Biochemist: The target is a bacterial CENP-V/GFA domain-containing protein.

Target sequence: MKLEGGCYCGNVRYVAEGDPAMKAQCHCRECQYITGGSPNMFMLMPSSGFRYTKGEPKQFSRSDLDNPVTREFCPNCGTHLLTRRPGLPPVIIKIGTLDDPAQFGEPQMAIFTVDKQSFHQIPQGVPAFERLPPRA

Starting nanobody, numbered sequentially: QVQLVESGGGLVQPGGRLRLSCAASGFDFNIYSIQWYRQSPGTERELVAAILMFAPYTDYGDSVKGRFTISRDNAKTTVYLEMNSLKPEDTATYYCSAFDLDDQYWGRGTQVTVSS

A model of the two together, with the target as the first chain:
Amino acid sequence: MKLEGGCYCGNVRYVAEGDPAMKAQCHCRECQYITGGSPNMFMLMPSSGFRYTKGEPKQFSRSDLDNPVTREFCPNCGTHLLTRRPGLPPVIIKIGTLDDPAQFGEPQMAIFTVDKQSFHQIPQGVPAFERLPPRA
Amino acid sequence: QVQLVESGGGLVQPGGRLRLSCAASGFDFNIYSIQWYRQSPGTERELVAAILMFAPYTDYGDSVKGRFTISRDNAKTTVYLEMNSLKPEDTATYYCSAFDLDDQYWGRGTQVTVSS
């Protein structure tokens, strides 16, 4: 699978190649802050197939946490492109940045539903987990 | 308290094989990744292999790709490292490490020695 995408203003672009390790929606509170209140729809893509092809993102990690994620976003328009999590080799691509978001298809699961808001929806037939799923 | 216990290390001849085990206990399944690292005297720890606990995804360091295989037991929180075509350069202490949302945990390590 080959994904191409970038930020809203076009200043930062990327390519991601490989098979997605997971496609999911995350309901956690951190994701709600980043998405403006919706679940975060994301794909785990092999980092070996990922590269920025235009521009450079700005990075942010919370300094008050022991094991923070690193969030990469466009410094001009603020579009959140991806997240990197310590000990998680794939990059976490935000599907709204894809040139063709239909490549996402359907989420395979919904995670962190312990934080789910009443206005969030989980597609019928999609397994839901209060936190991370049990062993796959 | 998360505990990681490595086993399966030992002395083996070049070209041989070993299987390391990492038994994880003392957690509520917030662990999302388990990884093998190794360290030779005078060097920094290097990533050998990684496996996700919630998806069928593995990753390997360049020096072991094609020779080592990481896997996990469906019924247990046990992760394995199958090491084939062992070389003297693979001699190291091998550590199991686990990541949850808050922390990274380490085992005590198991020694692997590859010599003629």

Structural biologist: Nothing here is measured; the structures and all effects on binding are computed predictions.

Biochemist: The first mutant is F99M, in the binder's CDR3. What does Phe99 touch?

Structural biologist: It rests against Pro86 and Gly87 in a target loop. With methionine, predicted binding is reduced. Met99 keeps Pro86 and reaches target Asn67 but leaves Gly87, while binder Tyr57 loses target Pro89. A flexible chain may cover this loop less well than a flat ring.

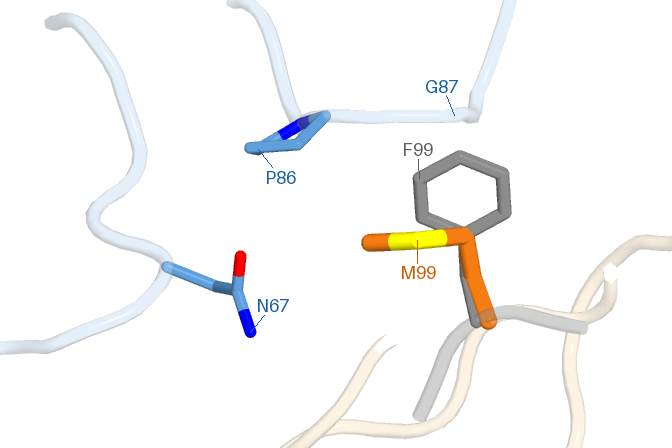
F99M near target Asn67, Pro86 and Gly87, with the old side chain gray, the new one orange and target residues blue. In every panel, a dashed line is a polar contact in that particular model; only those that persist from model to model count as bonds in the text.

Biochemist: What about Y32F in CDR1?

Structural biologist: Tyr32 lies against target Arg85, Leu88 and Leu132 and hydrogen-bonds to the backbone of Pro86. Removing its hydroxyl improves predicted binding. Phe32 gives up that bond, keeps the packing and adds Gly87, while binder Leu101 gains packing and a backbone hydrogen bond with Arg85. A fully nonpolar ring probably settles better beside the leucines. This mutant becomes the template.

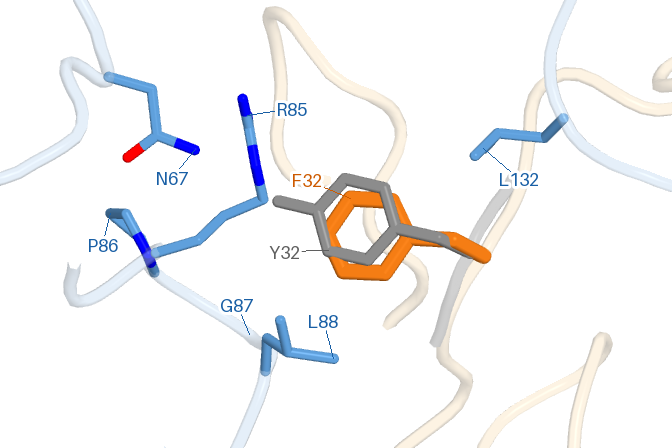
Y32F with target Arg85, Pro86, Gly87, Leu88 and Leu132.

Biochemist: And M53L in CDR2?

Structural biologist: Met53 leans on target Arg135. Predicted binding is unchanged with leucine, which makes the same contact, although binder Asn74 loses a hydrogen bond to the backbone of target Ala136. Either nonpolar chain seems to serve, and the template keeps methionine.

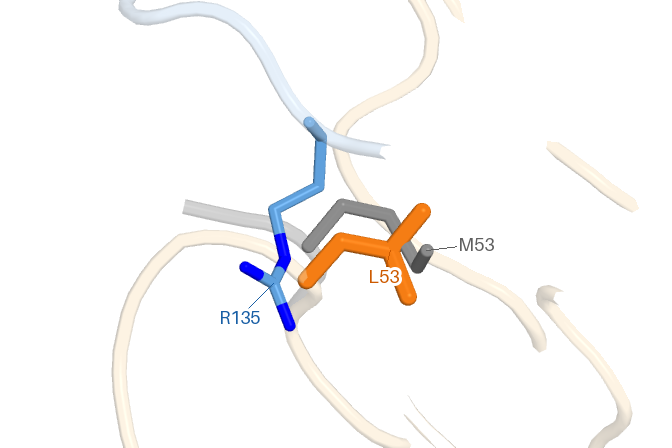
M53L beside target Arg135.

Biochemist: What does D103Q do in CDR3?

Structural biologist: Asp103 sits near target Asp66, bringing like charges together. The neutral amide leaves predicted binding about the same. Gln103 only grazes target Asn67. The repulsion may cost little, as water can screen exposed charges, and the mutation is not kept.

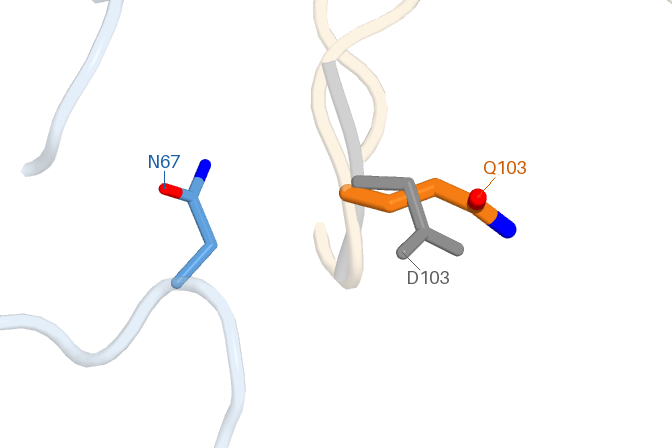
D103Q beside target Asn67.

Biochemist: How does Y57W fare in CDR2?

Structural biologist: Tyr57 spans target Ala21, Pro46, Pro89 and Pro90. Tryptophan is expected to hurt. It holds Ala21 and Pro90 but loses the other prolines, and binder Phe54 comes away from target Leu88. Prolines pair well with aromatic faces, but the larger indole apparently fits this patch poorly.

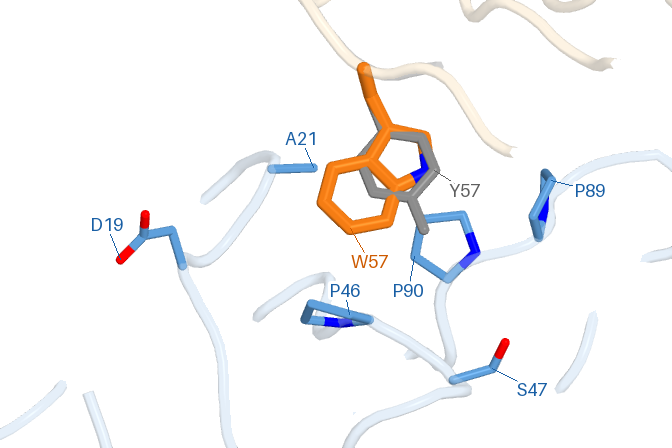
Y57W with target Ala21, Pro46, Pro89 and Pro90.

Biochemist: And Y57R, at the same position?

Structural biologist: It replaces the same tyrosine on that alanine and proline patch, and predicted binding is greatly reduced. The complex can no longer be modelled reliably, so I can't describe new contacts. A flexible, charged chain is plausibly a poor match for such a nonpolar surface. Tyr57 stays.

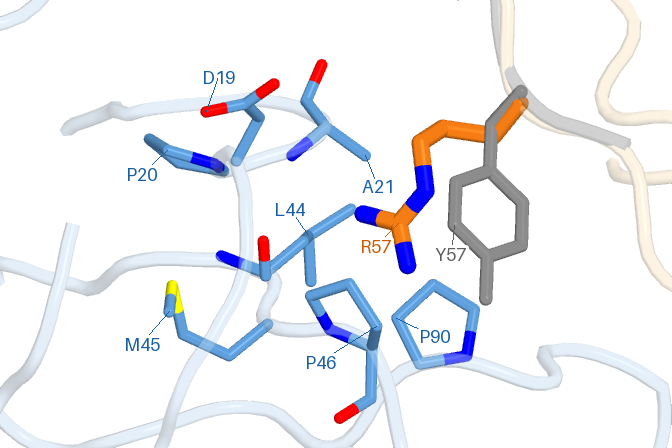
Y57R laid onto the earlier design's pose, near target Ala21, Leu44, Pro46 and Pro90.

Biochemist: What happens with F29E in CDR1?

Structural biologist: Phe29 has no consistent contact with the target. With glutamate, predicted binding is improved. Glu29 merely brushes target Leu132, which doesn't explain the gain. An effect on CDR1's shape, or attraction to the arginines in this stretch of the target, is conceivable but speculative. The template now carries Y32F and F29E.

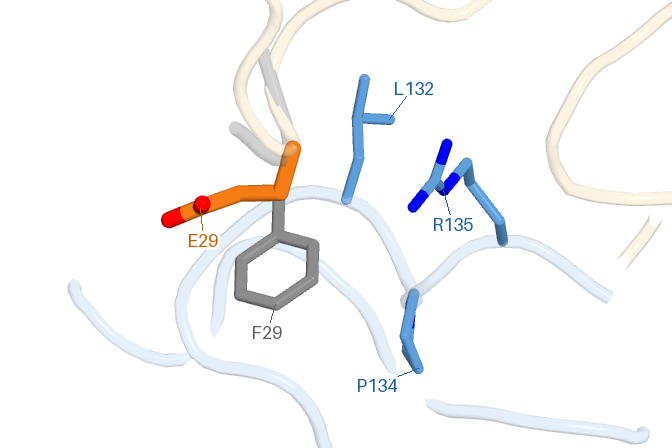
F29E near target Leu132, Pro134 and Arg135.

Biochemist: Back in CDR3, what about F99N?

Structural biologist: Phe99 still covers target Pro86 and Gly87, and swapping it for asparagine reduces predicted binding. Asn99 touches Gly87 alone. A short polar side chain probably cannot replace the ring's broad contact with the proline.

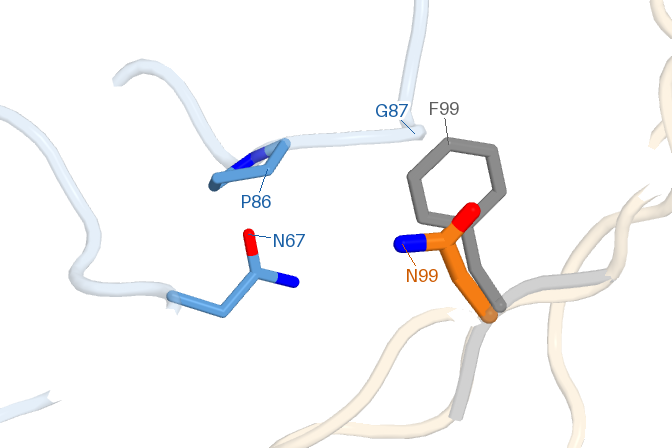
F99N with target Asn67, Pro86 and Gly87.

Biochemist: Next is A55V, in CDR2.

Structural biologist: Ala55 makes only glancing contact with target Ala21 and Ala136. Valine is expected to help. It settles against Met22, on a target strand, though binder Leu101 loses packing with target Arg85 and Leu132. The added methyl groups likely fill nonpolar space that alanine leaves open. A55V joins the template.

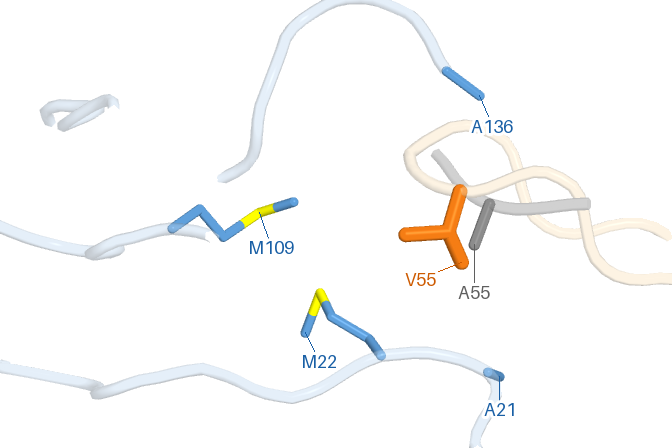
A55V with target Ala21, Met22, Met109 and Ala136.

Biochemist: How does M53L behave on this template?

Structural biologist: Here Met53 forms a backbone-to-backbone hydrogen bond with target Ala136. Predicted binding is again essentially unchanged. Leu53 rests against target Arg135 instead, apparently an even trade, so methionine remains.

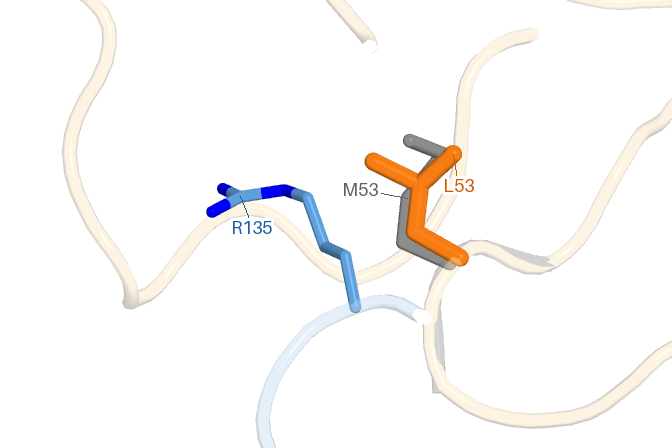
M53L next to target Arg135.

Biochemist: What does F99L do?

Structural biologist: It removes the ring lying over target Pro86 and Gly87, and predicted binding is sharply reduced. Leu99 touches Arg85 and Gly87 but misses Pro86. Binder Leu47 and Ala50 pick up target Pro89, while binder Phe32 loses Gly87 and binder Phe54 loses target Leu44 and Leu88. Those distant changes suggest that Phe99 helps seat the whole nanobody, which takes more than a hydrophobic side chain.

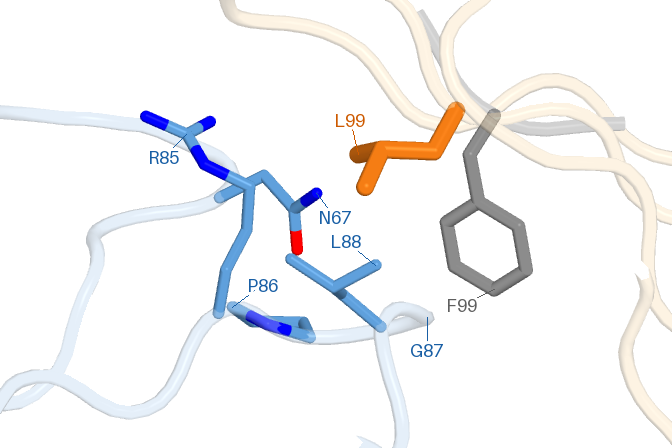
F99L with target Arg85, Pro86, Gly87 and Leu88.

Biochemist: And F99M on the present template?

Structural biologist: Starting from the same Phe99 contacts with target Pro86 and Gly87, methionine is now expected to hurt badly. Met99 touches both residues, yet binder Phe54 loses target Leu88, and target Pro89 trades binder Tyr57 for Ala50. A new backbone hydrogen bond from binder Asp102 to target Asn67 does not seem to compensate. Reaching the same neighbors may count for less than holding them with a rigid ring.

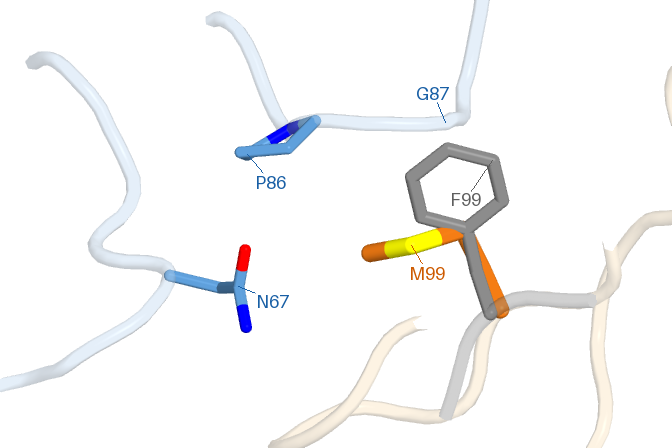
F99M beside target Asn67, Pro86 and Gly87.

Biochemist: What about N30W in CDR1?

Structural biologist: In this template Asn30 only skims target Arg131. Predicted binding holds steady with tryptophan. The indole just grazes target Arg135, so its bulk seems to find little to rest on. Asn30 is retained.

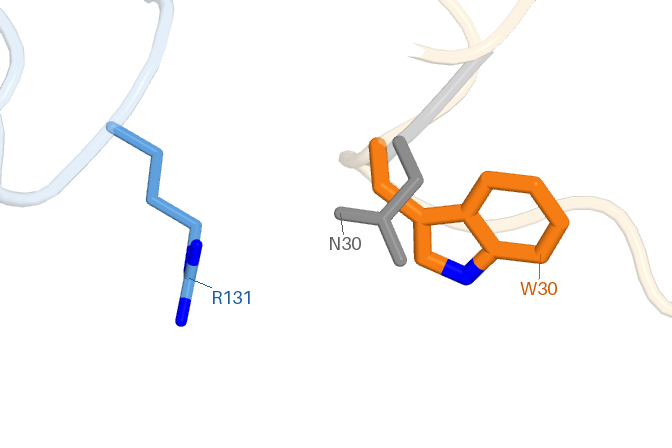
N30W near target Arg131.

Biochemist: How about D59G in CDR2?

Structural biologist: Asp59 sits against target Pro89. Removing its side chain reduces predicted binding. Gly59 makes no lasting contact with the target. The lost packing is a likely cause, and glycine may also loosen the binder's backbone, so aspartate stays.

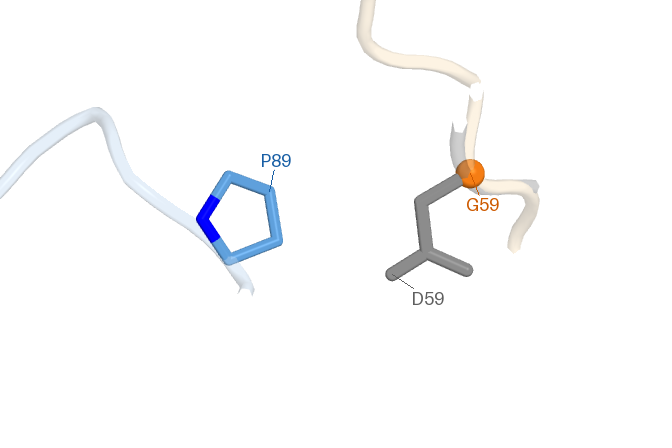
D59G beside target Pro89.

Biochemist: And P56I, also in CDR2?

Structural biologist: Pro56 lightly touches Ala136, the last residue of the target chain. Isoleucine leaves predicted binding unchanged. It finds no stable partner, suggesting that this position lies at the fringe of the interface. The template keeps proline.

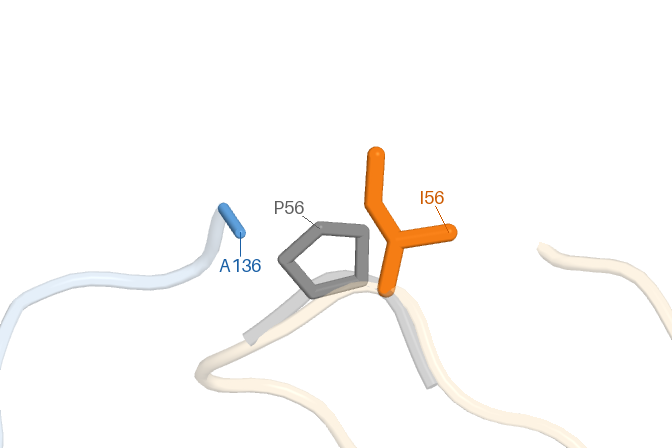
P56I near target Ala136.

Biochemist: What does L101F do in CDR3?

Structural biologist: Leu101 lies against target Phe112, and its backbone hydrogen-bonds to target Arg85. With phenylalanine, predicted binding is about the same. The ring touches Arg85, Phe112 and Leu132, but the hydrogen bond is no longer evident. Wider packing may simply offset that loss, and leucine remains.

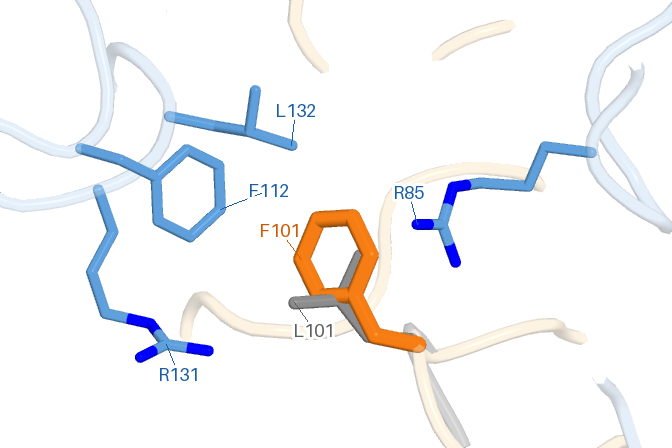
L101F with target Arg85, Phe112, Arg131 and Leu132.

Biochemist: What about F99H?

Structural biologist: This puts a different ring where Phe99 meets target Pro86 and Gly87. It is expected to hurt. His99 touches the same residues, so the contacts alone don't explain the drop. Its smaller, more polar ring presumably buries this surface less favorably. Phe99 stays.

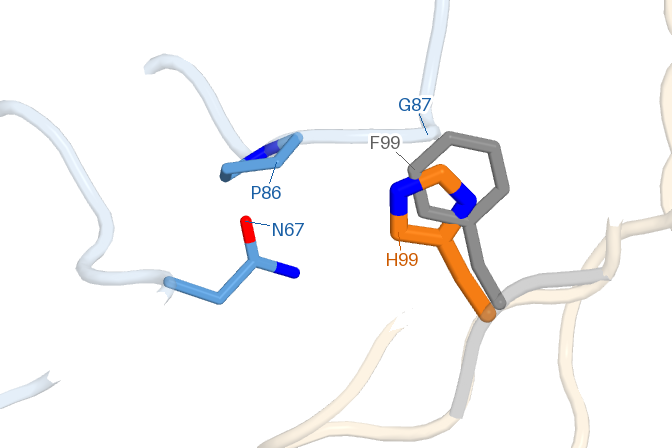
F99H with target Asn67, Pro86 and Gly87.

Biochemist: And P56V in CDR2?

Structural biologist: Pro56 has only its faint contact with target Ala136, and predicted binding is unchanged by valine. Val56 has no regular contact with the target. Elsewhere binder Ala50 meets target Pro89 and binder Thr77 hydrogen-bonds to target Arg135, with no apparent net benefit. The mutation is not carried forward.

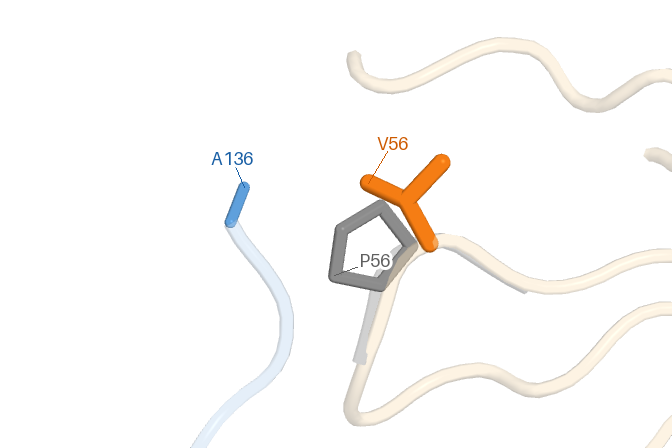
P56V near target Ala136.

Biochemist: Which design is best overall?

Structural biologist: The template carrying F29E, Y32F and A55V. Its predicted binding is greatly improved over the start, and its interface is modelled with confidence.

Final sequence: QVQLVESGGGLVQPGGRLRLSCAASGFDENIFSIQWYRQSPGTERELVAAILMFVPYTDYGDSVKGRFTISRDNAKTTVYLEMNSLKPEDTATYYCSAFDLDDQYWGRGTQVTVSS

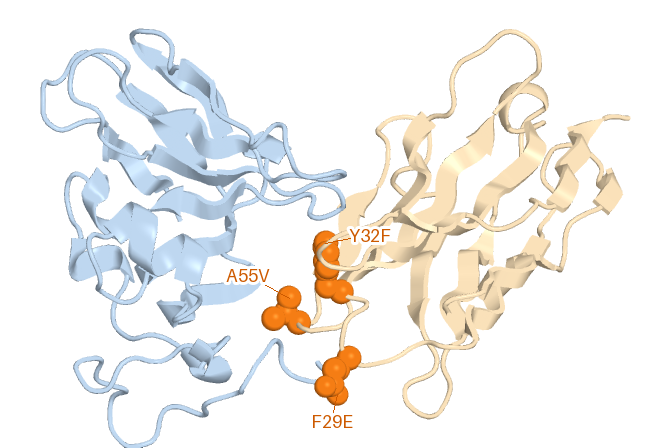
The final complex, with the target pale blue, the binder pale orange and side chains that differ from the start as orange spheres.

Biochemist: So what does this target want from a binder?

Structural biologist: The predictions favor close, largely nonpolar packing around the target loop from Arg85 to Pro90. On the binder, that means phenylalanine at 99 over Pro86 and Gly87, phenylalanine rather than tyrosine at 32 beside Leu88 and Leu132, and tyrosine at 57 against Ala21, Pro89 and Pro90. Aspartate is preferred to glycine at 59, and valine to alanine at 55, where it reaches target Met22. Glutamate is favored over phenylalanine at 29, for reasons that remain unclear.

Other binder residues support the modelled interface but are never varied. Ser33 and Gln35 hydrogen-bond to the backbone of target Gly87, Leu52 meets target Leu88, and Phe54 lies among target Met22, Leu44, Leu88, Leu132 and Pro133.

Binder positions 30, 53, 56, 101 and 103 tolerate the replacements tried, with no predicted gain from extra bulk or from removing the charge near target Asp66. The predictions argue against aliphatic or polar substitutes for Phe99, a larger ring or a positive charge in place of Tyr57, and stripping away the side chain at 59.